Mutating a minibinder against a Theileria orientalis proteasome regulatory protein

The target is a proteasome regulatory protein from Theileria orientalis, possibly a single domain of it.

Target sequence: MAEILELDKKRKNIELEMEALIDYLHSDECKNVGLKGALVDNEEFPRDDIDIYAVRKARGRVTCLKNDYDKLTEEIERKLHELHSEYRKNNAV

Starting binder: MSEALERELERLEREFKRAFQEFLEIPVIGPSPADMRRAARIFRTLARLAEEIRKIAARLGRRLSRVLRPLSREMLAAAQ

Modelled complex:
């Protein structure tokens, strides 16, 4: 039980970081480029109105955090299933 | 001759765009140390090309329609 609560705490911290990064990507500083906005202009030159390196770094971090979140969710679900299965076995009449 | 400078400008702009596309192909997630070294080399190339493009445009009396500063200060320092 304590193990599941620690995993959930990690998952919530990941969620907070993802939210902050997404807010940054949709800020005025990033010109609301978000996760998928173009990094080049109509002539395929790099945009000069945003920090392209910072945007790519933030997008990459969001993807890593999403993957970590999903892994923790799967692990939590497995441990809950194991706990529930053991409870049913022990209380079968 | 201004035509020679215009041809050189066009060549440099094509090289800049190709180098930037190569940068975009480097993995954002899980780059290897070799990927990071390649990124640093590409940023140095982009900085050099941007400076040469700026110089030729000034000699032609052309206003640049775009600013060629794709690099953050951290990336430019790392490229040193």
């Amino acid at each position: 039980m304590a193990e599941i609560l620690e995993l959930d705490k990690k998952r919530k911290n990941i969620e907070l970081e993802m939210e902050a990064l997404i807010d940054y990507l949709h800020s005025d500083e990033c010109k609301n480029v978000g996760l998928k906005g173009a990094l080049v202009d109509n002539e395929e030159f790099p945009r000069d109105d945003i920090d392209i390196y910072a945007v790519r770094k933030a997008r990459g971090r969001v993807t890593c955090l999403k993957n970590d979140y999903d892994k923790l969710t799967e692990e939590i679900e497995r441990k809950l299933h194991e706990l529930h299965s053991e409870y049913r076995k022990n209380n079968a009449v | 001759m201004s035509e020679a400078l215009e041809r050189e400008l066009e060549r440099l702009e094509r090289e800049f765009k190709r180098a930037f596309q190569e940068f975009l192909e480097i993995p954002v997630i899980g780059p290897s140390p070799a990927d990071m070294r390649r990124a640093a080399r590409i940023f140095r190339t982009l900085a050099r090309l941007a400076e040469e493009i700026r110089k030729i445009a000034a000699r032609l009396g052309r206003r640049l329609s775009r600013v060629l500063r794709p690099l953050s200060r951290e990336m430019l320092a790392a490229a040193q």

All structures and binding outcomes here were predicted by computer, and none was measured in an assay.

Trial 1 made two mutations in the binder's third helix, R66→S and S72→W. R66 had formed a salt bridge with the target's E43 and rested against F45, while S72 only grazed the target's D51 and Y53. Predicted binding was reduced, and the variant had no reliable placement on the target. Losing the charge pair or crowding in a bulky tryptophan could each be responsible. The starting design remained the parent, the best design so far.

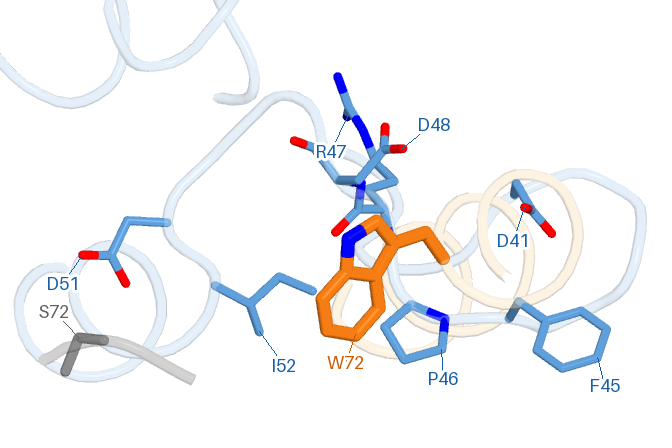
S72→W overlaid on the parent's pose near the target's P46, D48 and D51, with the old side chain gray, the new one orange and target residues blue. Here and below, any dashes link polar atoms that lie close in one sampled model; the text counts only contacts that most of the models share.

Trial 2 paired L24→E in the first helix with S65→E in the third. L24 had packed against the target's R56, and S65 had no steady contact. Predicted binding fell, leaving the pose uncertain, and both were dropped. Glutamate might seem a natural partner for arginine, but leucine may better suit the hydrocarbon stretch of that side chain. S65→E could also have contributed.

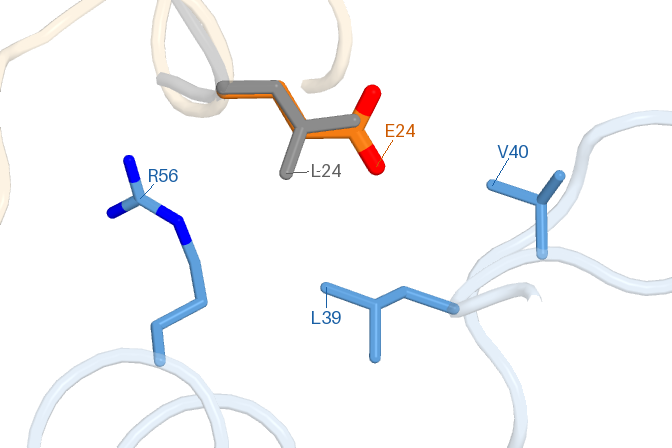
L24→E overlaid on the parent's pose beside the target's L39, V40 and R56.

Trial 3 tested E74→R alone, reversing a charge in the third helix at a position with no lasting hold on the target. The result was reduced predicted binding and no dependable pose. The contacts do not explain why, and the parent stayed.

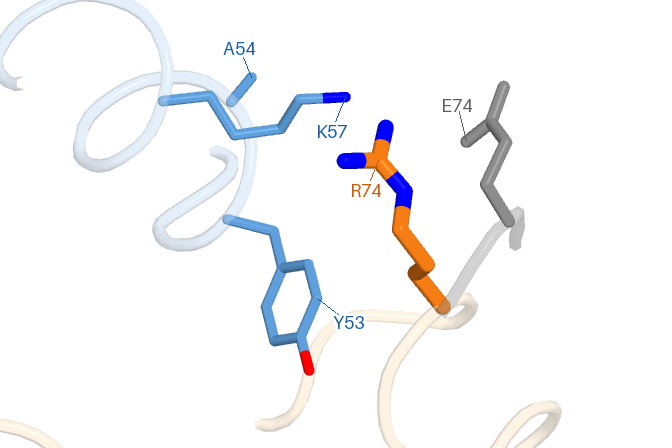
E74→R near the target's Y53, A54 and K57.

Trial 4 combined F16→V with V28→E. F16, in the first helix, had lain against the target's F45 and P46, and V28, in the following loop, against R56 and G60. Predicted binding was essentially unchanged. V16 kept the same partners, and E28 formed salt bridges with the target's R56 and R59. The binder's F20, L68 and R69 picked up the target's L39, P46 and I50 respectively, while P70 left P46. The new charge pairs may have offset a smaller hydrophobic surface at 16, or both changes may have been neutral. Neither was kept.

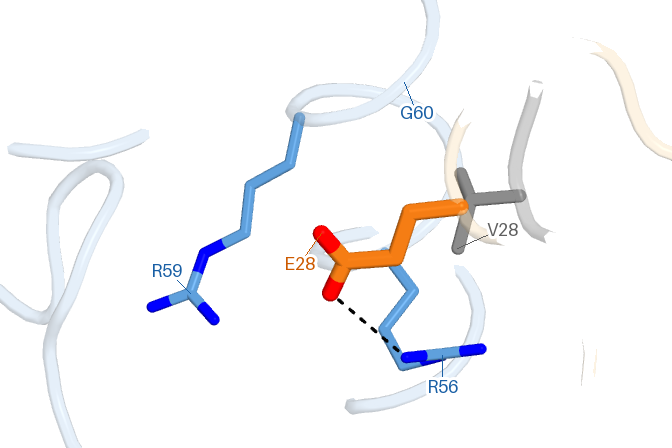
V28→E with the target's R56, R59 and G60.

In trial 5 the mutation was Q21→R, at a first-helix residue that just brushed the target's V40. Predicted binding held level. The arginine reached toward the target's acidic E44 but hardly touched it, probably too little to matter, and the parent was retained.

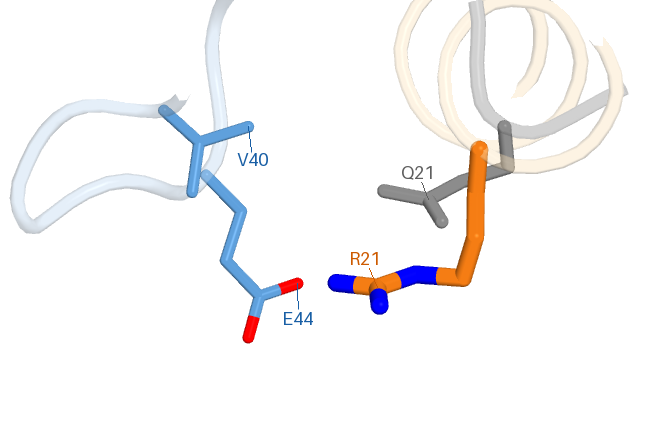
Q21→R beside the target's V40 and E44.

Trial 6 brought together I29→V, P70→L and E74→R. The loop residue I29 had packed against the target's G60, T63 and C64, P70 had sat on P46, and E74 had no regular partner. There was no real change in predicted binding. V29 kept the isoleucine's contacts, and R74 lay against the target's Y53. L70 made no steady contact, but the binder's V67 and L71 took over at P46, while R66 lost E43 and F45. Gains and losses seem to have balanced, and the set was not adopted.

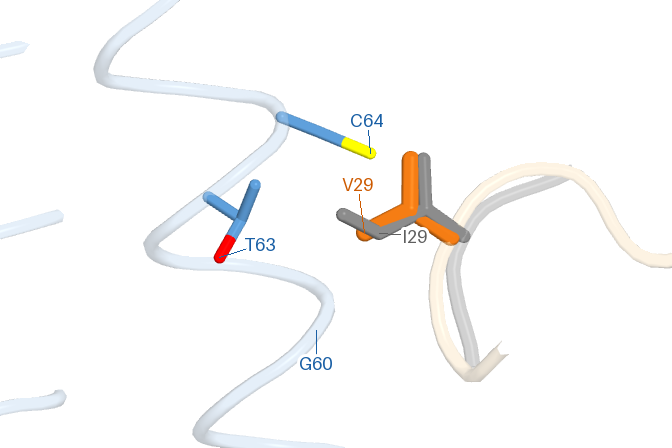
I29→V against the target's G60, T63 and C64.

Trial 7 combined F23→L with I29→V and E74→R. In the parent, the first helix's F23 leaned on the target's R56, I29 covered G60, T63 and C64, and E74 was unengaged. Predicted binding improved, and this became the parent. The backbone of L23 hydrogen-bonded to R56, V29 shifted to K57 and G60, and R74 skimmed Y53. The binder's V67 gained the target's F45, while M75 lost Y53. Smaller side chains at 23 and 29 may have let the helix end and loop settle differently around R56, though no single mutation can take the credit.

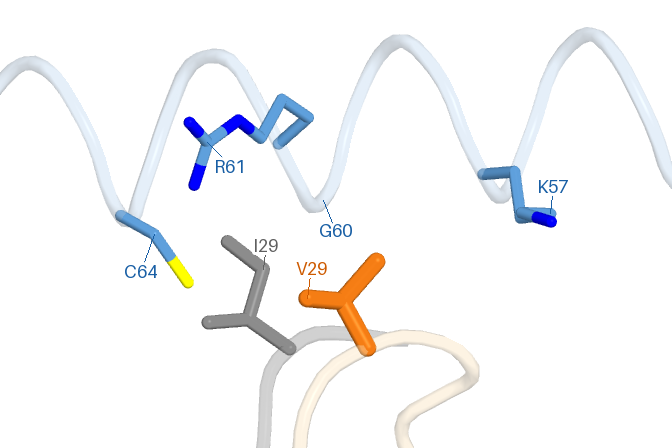
I29→V near the target's K57, G60 and C64, with the old binder overlaid on the new pose.

Trial 8 tried L24→E with V29→I. L24 now both packed against the target's R56 and hydrogen-bonded to it through the backbone, and V29 touched K57 and G60. Predicted binding dropped sharply, with no trustworthy pose, and the parent stood. This echoed the earlier glutamate at 24, although isoleucine's extra methyl group might also have fitted poorly in the shifted loop.

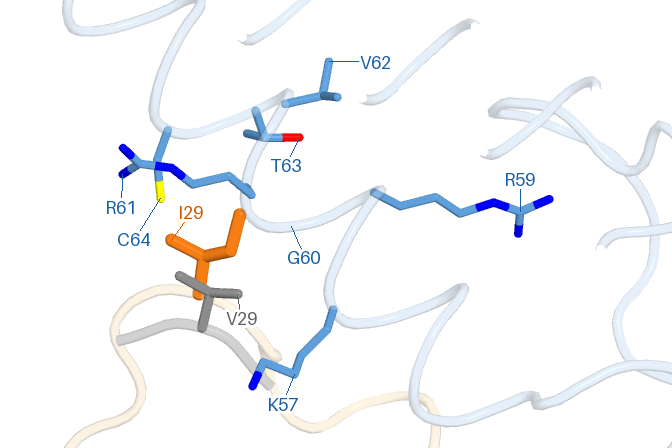
V29→I overlaid on the parent's pose near the target's K57, G60 and C64.

Trial 9 changed two first-helix residues, F16→L and L24→Y. F16 had rested on the target's P46, and L24 on R56. Predicted binding was greatly reduced, the pose was unresolved, and the variant was discarded. Since position 16 had earlier accepted valine alongside V28→E, suspicion falls more on the large tyrosine at 24, but the two were not separated.

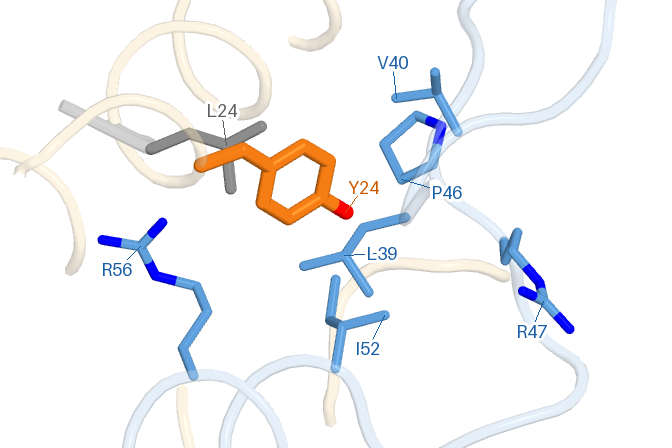
L24→Y among the target's L39, V40, I52 and R56.

Trial 10 made the conservative mutation L71→I at a third-helix position with no consistent target contact. Predicted binding stayed about the same. I71 found no partner either, and the neighbouring P70 lost touch with the target's P46, apparently at little cost. Leucine was kept.

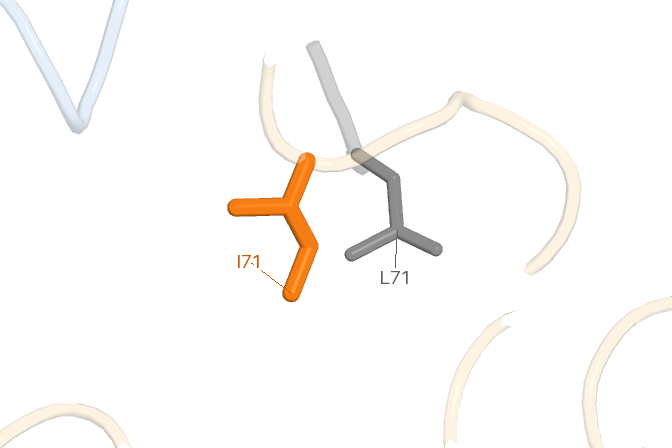
L71→I, with no target residue close enough to be drawn.

Trial 11 introduced E13→M, L23→V and L24→N along the first helix. E13 had lain against the target's F45, and both leucines had offered backbone hydrogen bonds to R56, with L24 also packing against it. A large reduction in predicted binding followed, with no credible pose, so none was carried forward. Valine and asparagine favor helices less than leucine does and may have disturbed the backbone that meets R56. The methionine's part is unknown.

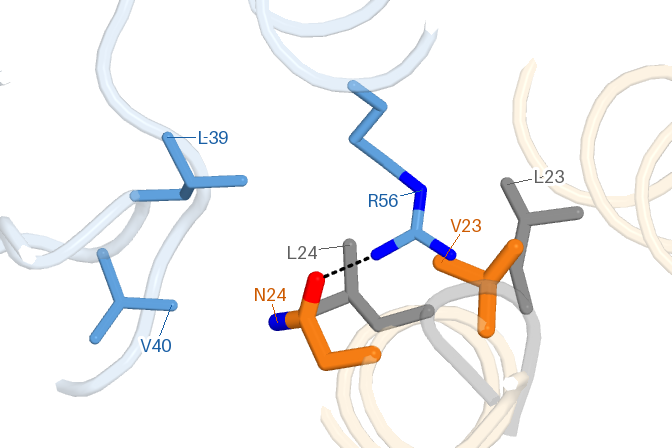
L24→N and L23→V near the target's L39, V40 and R56.

Trial 12 joined Q21→R to L76→E. Q21 was in faint contact with the target's V40, and L76, late in the third helix, had no stable contact. Predicted binding was improved, making this the new parent. R21 packed properly against V40, while E76 stayed off the target. The arginine's long stem may have helped, or glutamate may suit an exposed position better than leucine. Q21→R alone had been neutral in an earlier parent, so the gain cannot simply be assigned to it.

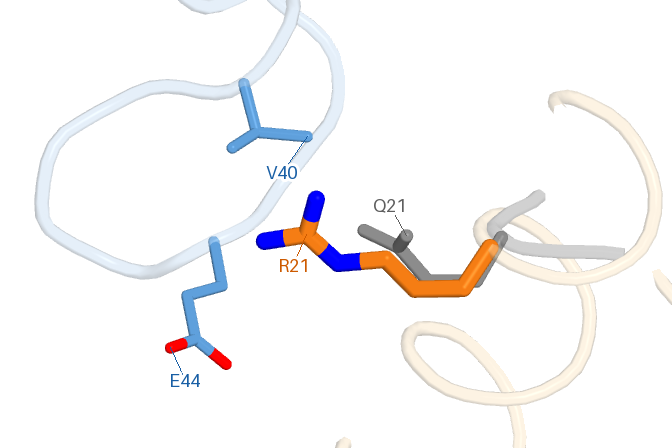
Q21→R alongside the target's V40 and E44.

Trial 13 comprised R21→M, L23→E and V67→Y. R21 had packed on the target's V40, L23 only lightly touched R56, and V67 had no steady partner in this parent. Predicted binding was much reduced, and the variant, lacking a reliable pose, was set aside. A lost positive charge near the target's E44, an acid in place of a hydrophobic residue, or the tyrosine's bulk could each be the cause.

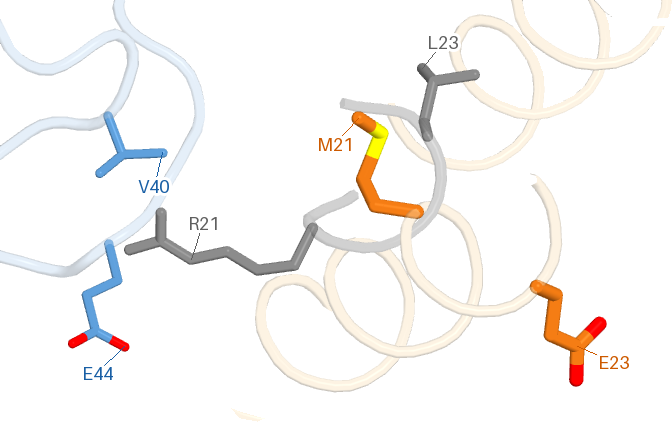
L23→E and R21→M overlaid on the parent's pose near the target's V40 and E44.

Trial 14 paired V29→I with R63→M. The binder's V29 had sat against the target's K57 and G60, whereas R63, in the third helix, had no persistent contact. Predicted binding fell steeply and the placement became uncertain, so the parent stayed. Both returns to isoleucine had now accompanied large losses, hinting that the loop had come to prefer valine, though removing the arginine could matter too.

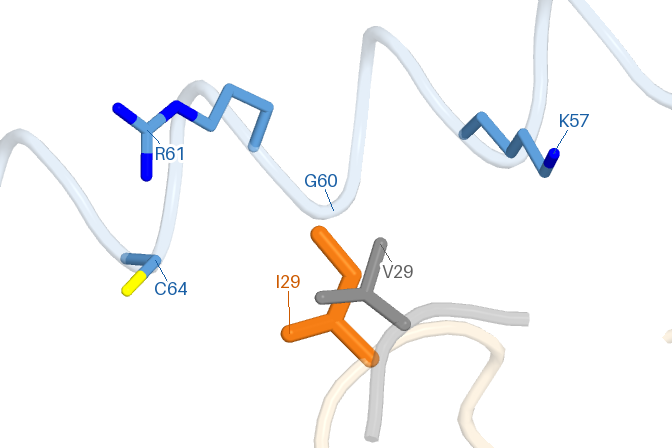
V29→I beside the target's K57, G60, R61 and C64.

Trial 15 made E13→W, F20→M and L24→Q. E13 had touched the target's F45, F20 had nestled among V40, P46 and I52, and L24 had held R56. Here predicted binding was heavily reduced, with no convincing pose, and all three were rejected. Removing an aromatic ring from a hydrophobic patch and making position 24 polar are both plausible causes, as is crowding by the tryptophan.

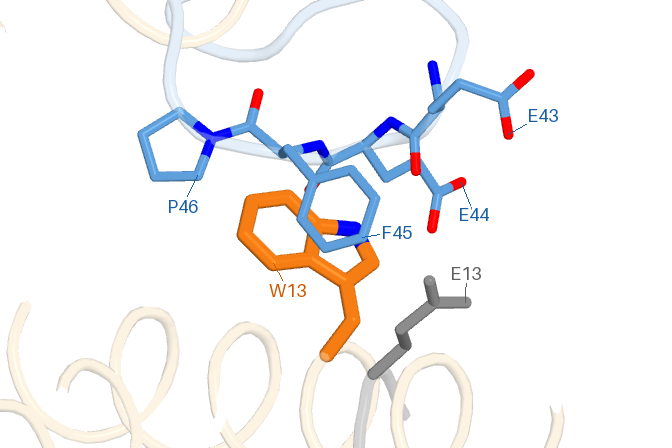
E13→W overlaid on the parent's pose near the target's E43, E44, F45 and P46.

Trial 16 tested A58→P, in the third helix at a position without steady target contact. Predicted binding improved greatly, and the variant became the parent. P58 did not engage the target either, so the effect was presumably indirect. Proline restricts the backbone and tends to start or bend a helix, which may have repositioned the residues after it. In this design the binder's L60 and L64 packed on the target's F45, and R63 formed salt bridges with D41 and D48.

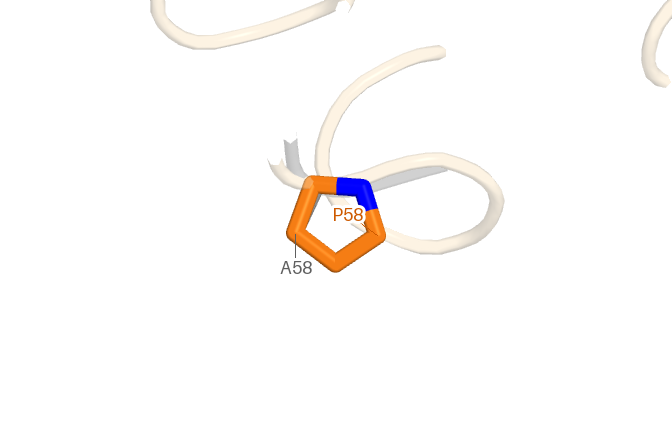
A58→P, with no target residue near enough to be shown.

Trial 17 reversed a charge in the second helix with R44→E, where the binder's arginine had no regular contact with the target. Predicted binding was about unchanged. The glutamate also stayed clear, suggesting that charge matters little there, and the parent was retained.

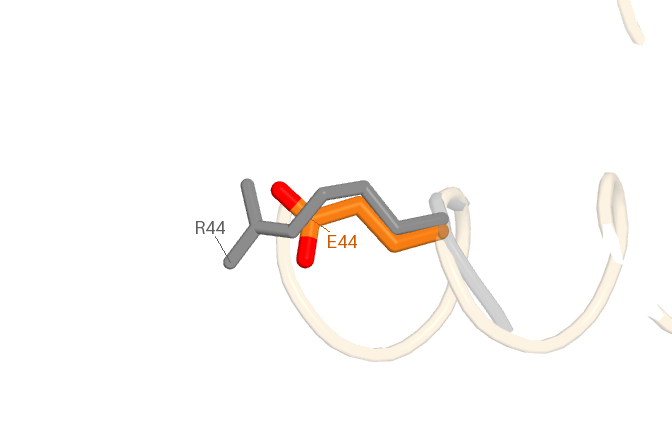
R44→E, with no target residue within drawing range.

The best design overall came from trial 16 and carried Q21→R, F23→L, I29→V, A58→P, E74→R and L76→E. Its predicted binding was greatly improved over the start, and its interface was modelled with confidence.

Final binder: MSEALERELERLEREFKRAFRELLEIPVVGPSPADMRRAARIFRTLARLAEEIRKIAPRLGRRLSRVLRPLSRRMEAAAQ

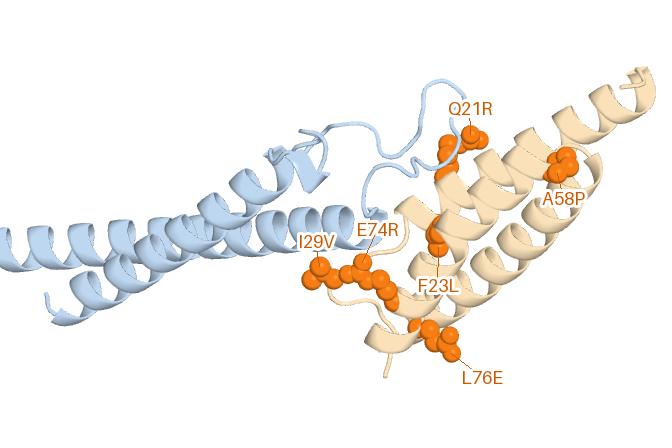
The whole final complex, with the target pale blue, the binder pale orange and side chains that differ from the start as orange spheres.

For this target, the predictions favor hydrophobic cover over its V40, F45 and P46, supplied by the binder's F16, F20, L60 and L64, with E13 and K17 also lying against F45. They favor positive charges facing the target's acids: binder R21 with E44, R63 with D41 and D48, and R74 with D51. R74, whose introduction reduced predicted binding when tried alone, also joins the binder's V28, L71 and M75 around the target's Y53.

At the target's R56, the predictions favor backbone hydrogen bonds from binder positions 24 and 26, with leucine packing at 24 and compact valines at 28 and 29 reaching K57. Polar, acidic or aromatic replacements for L24 look best avoided, as does restoring isoleucine at 29, although each was only tried with other mutations. Finally, the predictions favor proline at binder position 58, which gave the largest gain without any steady contact of its own.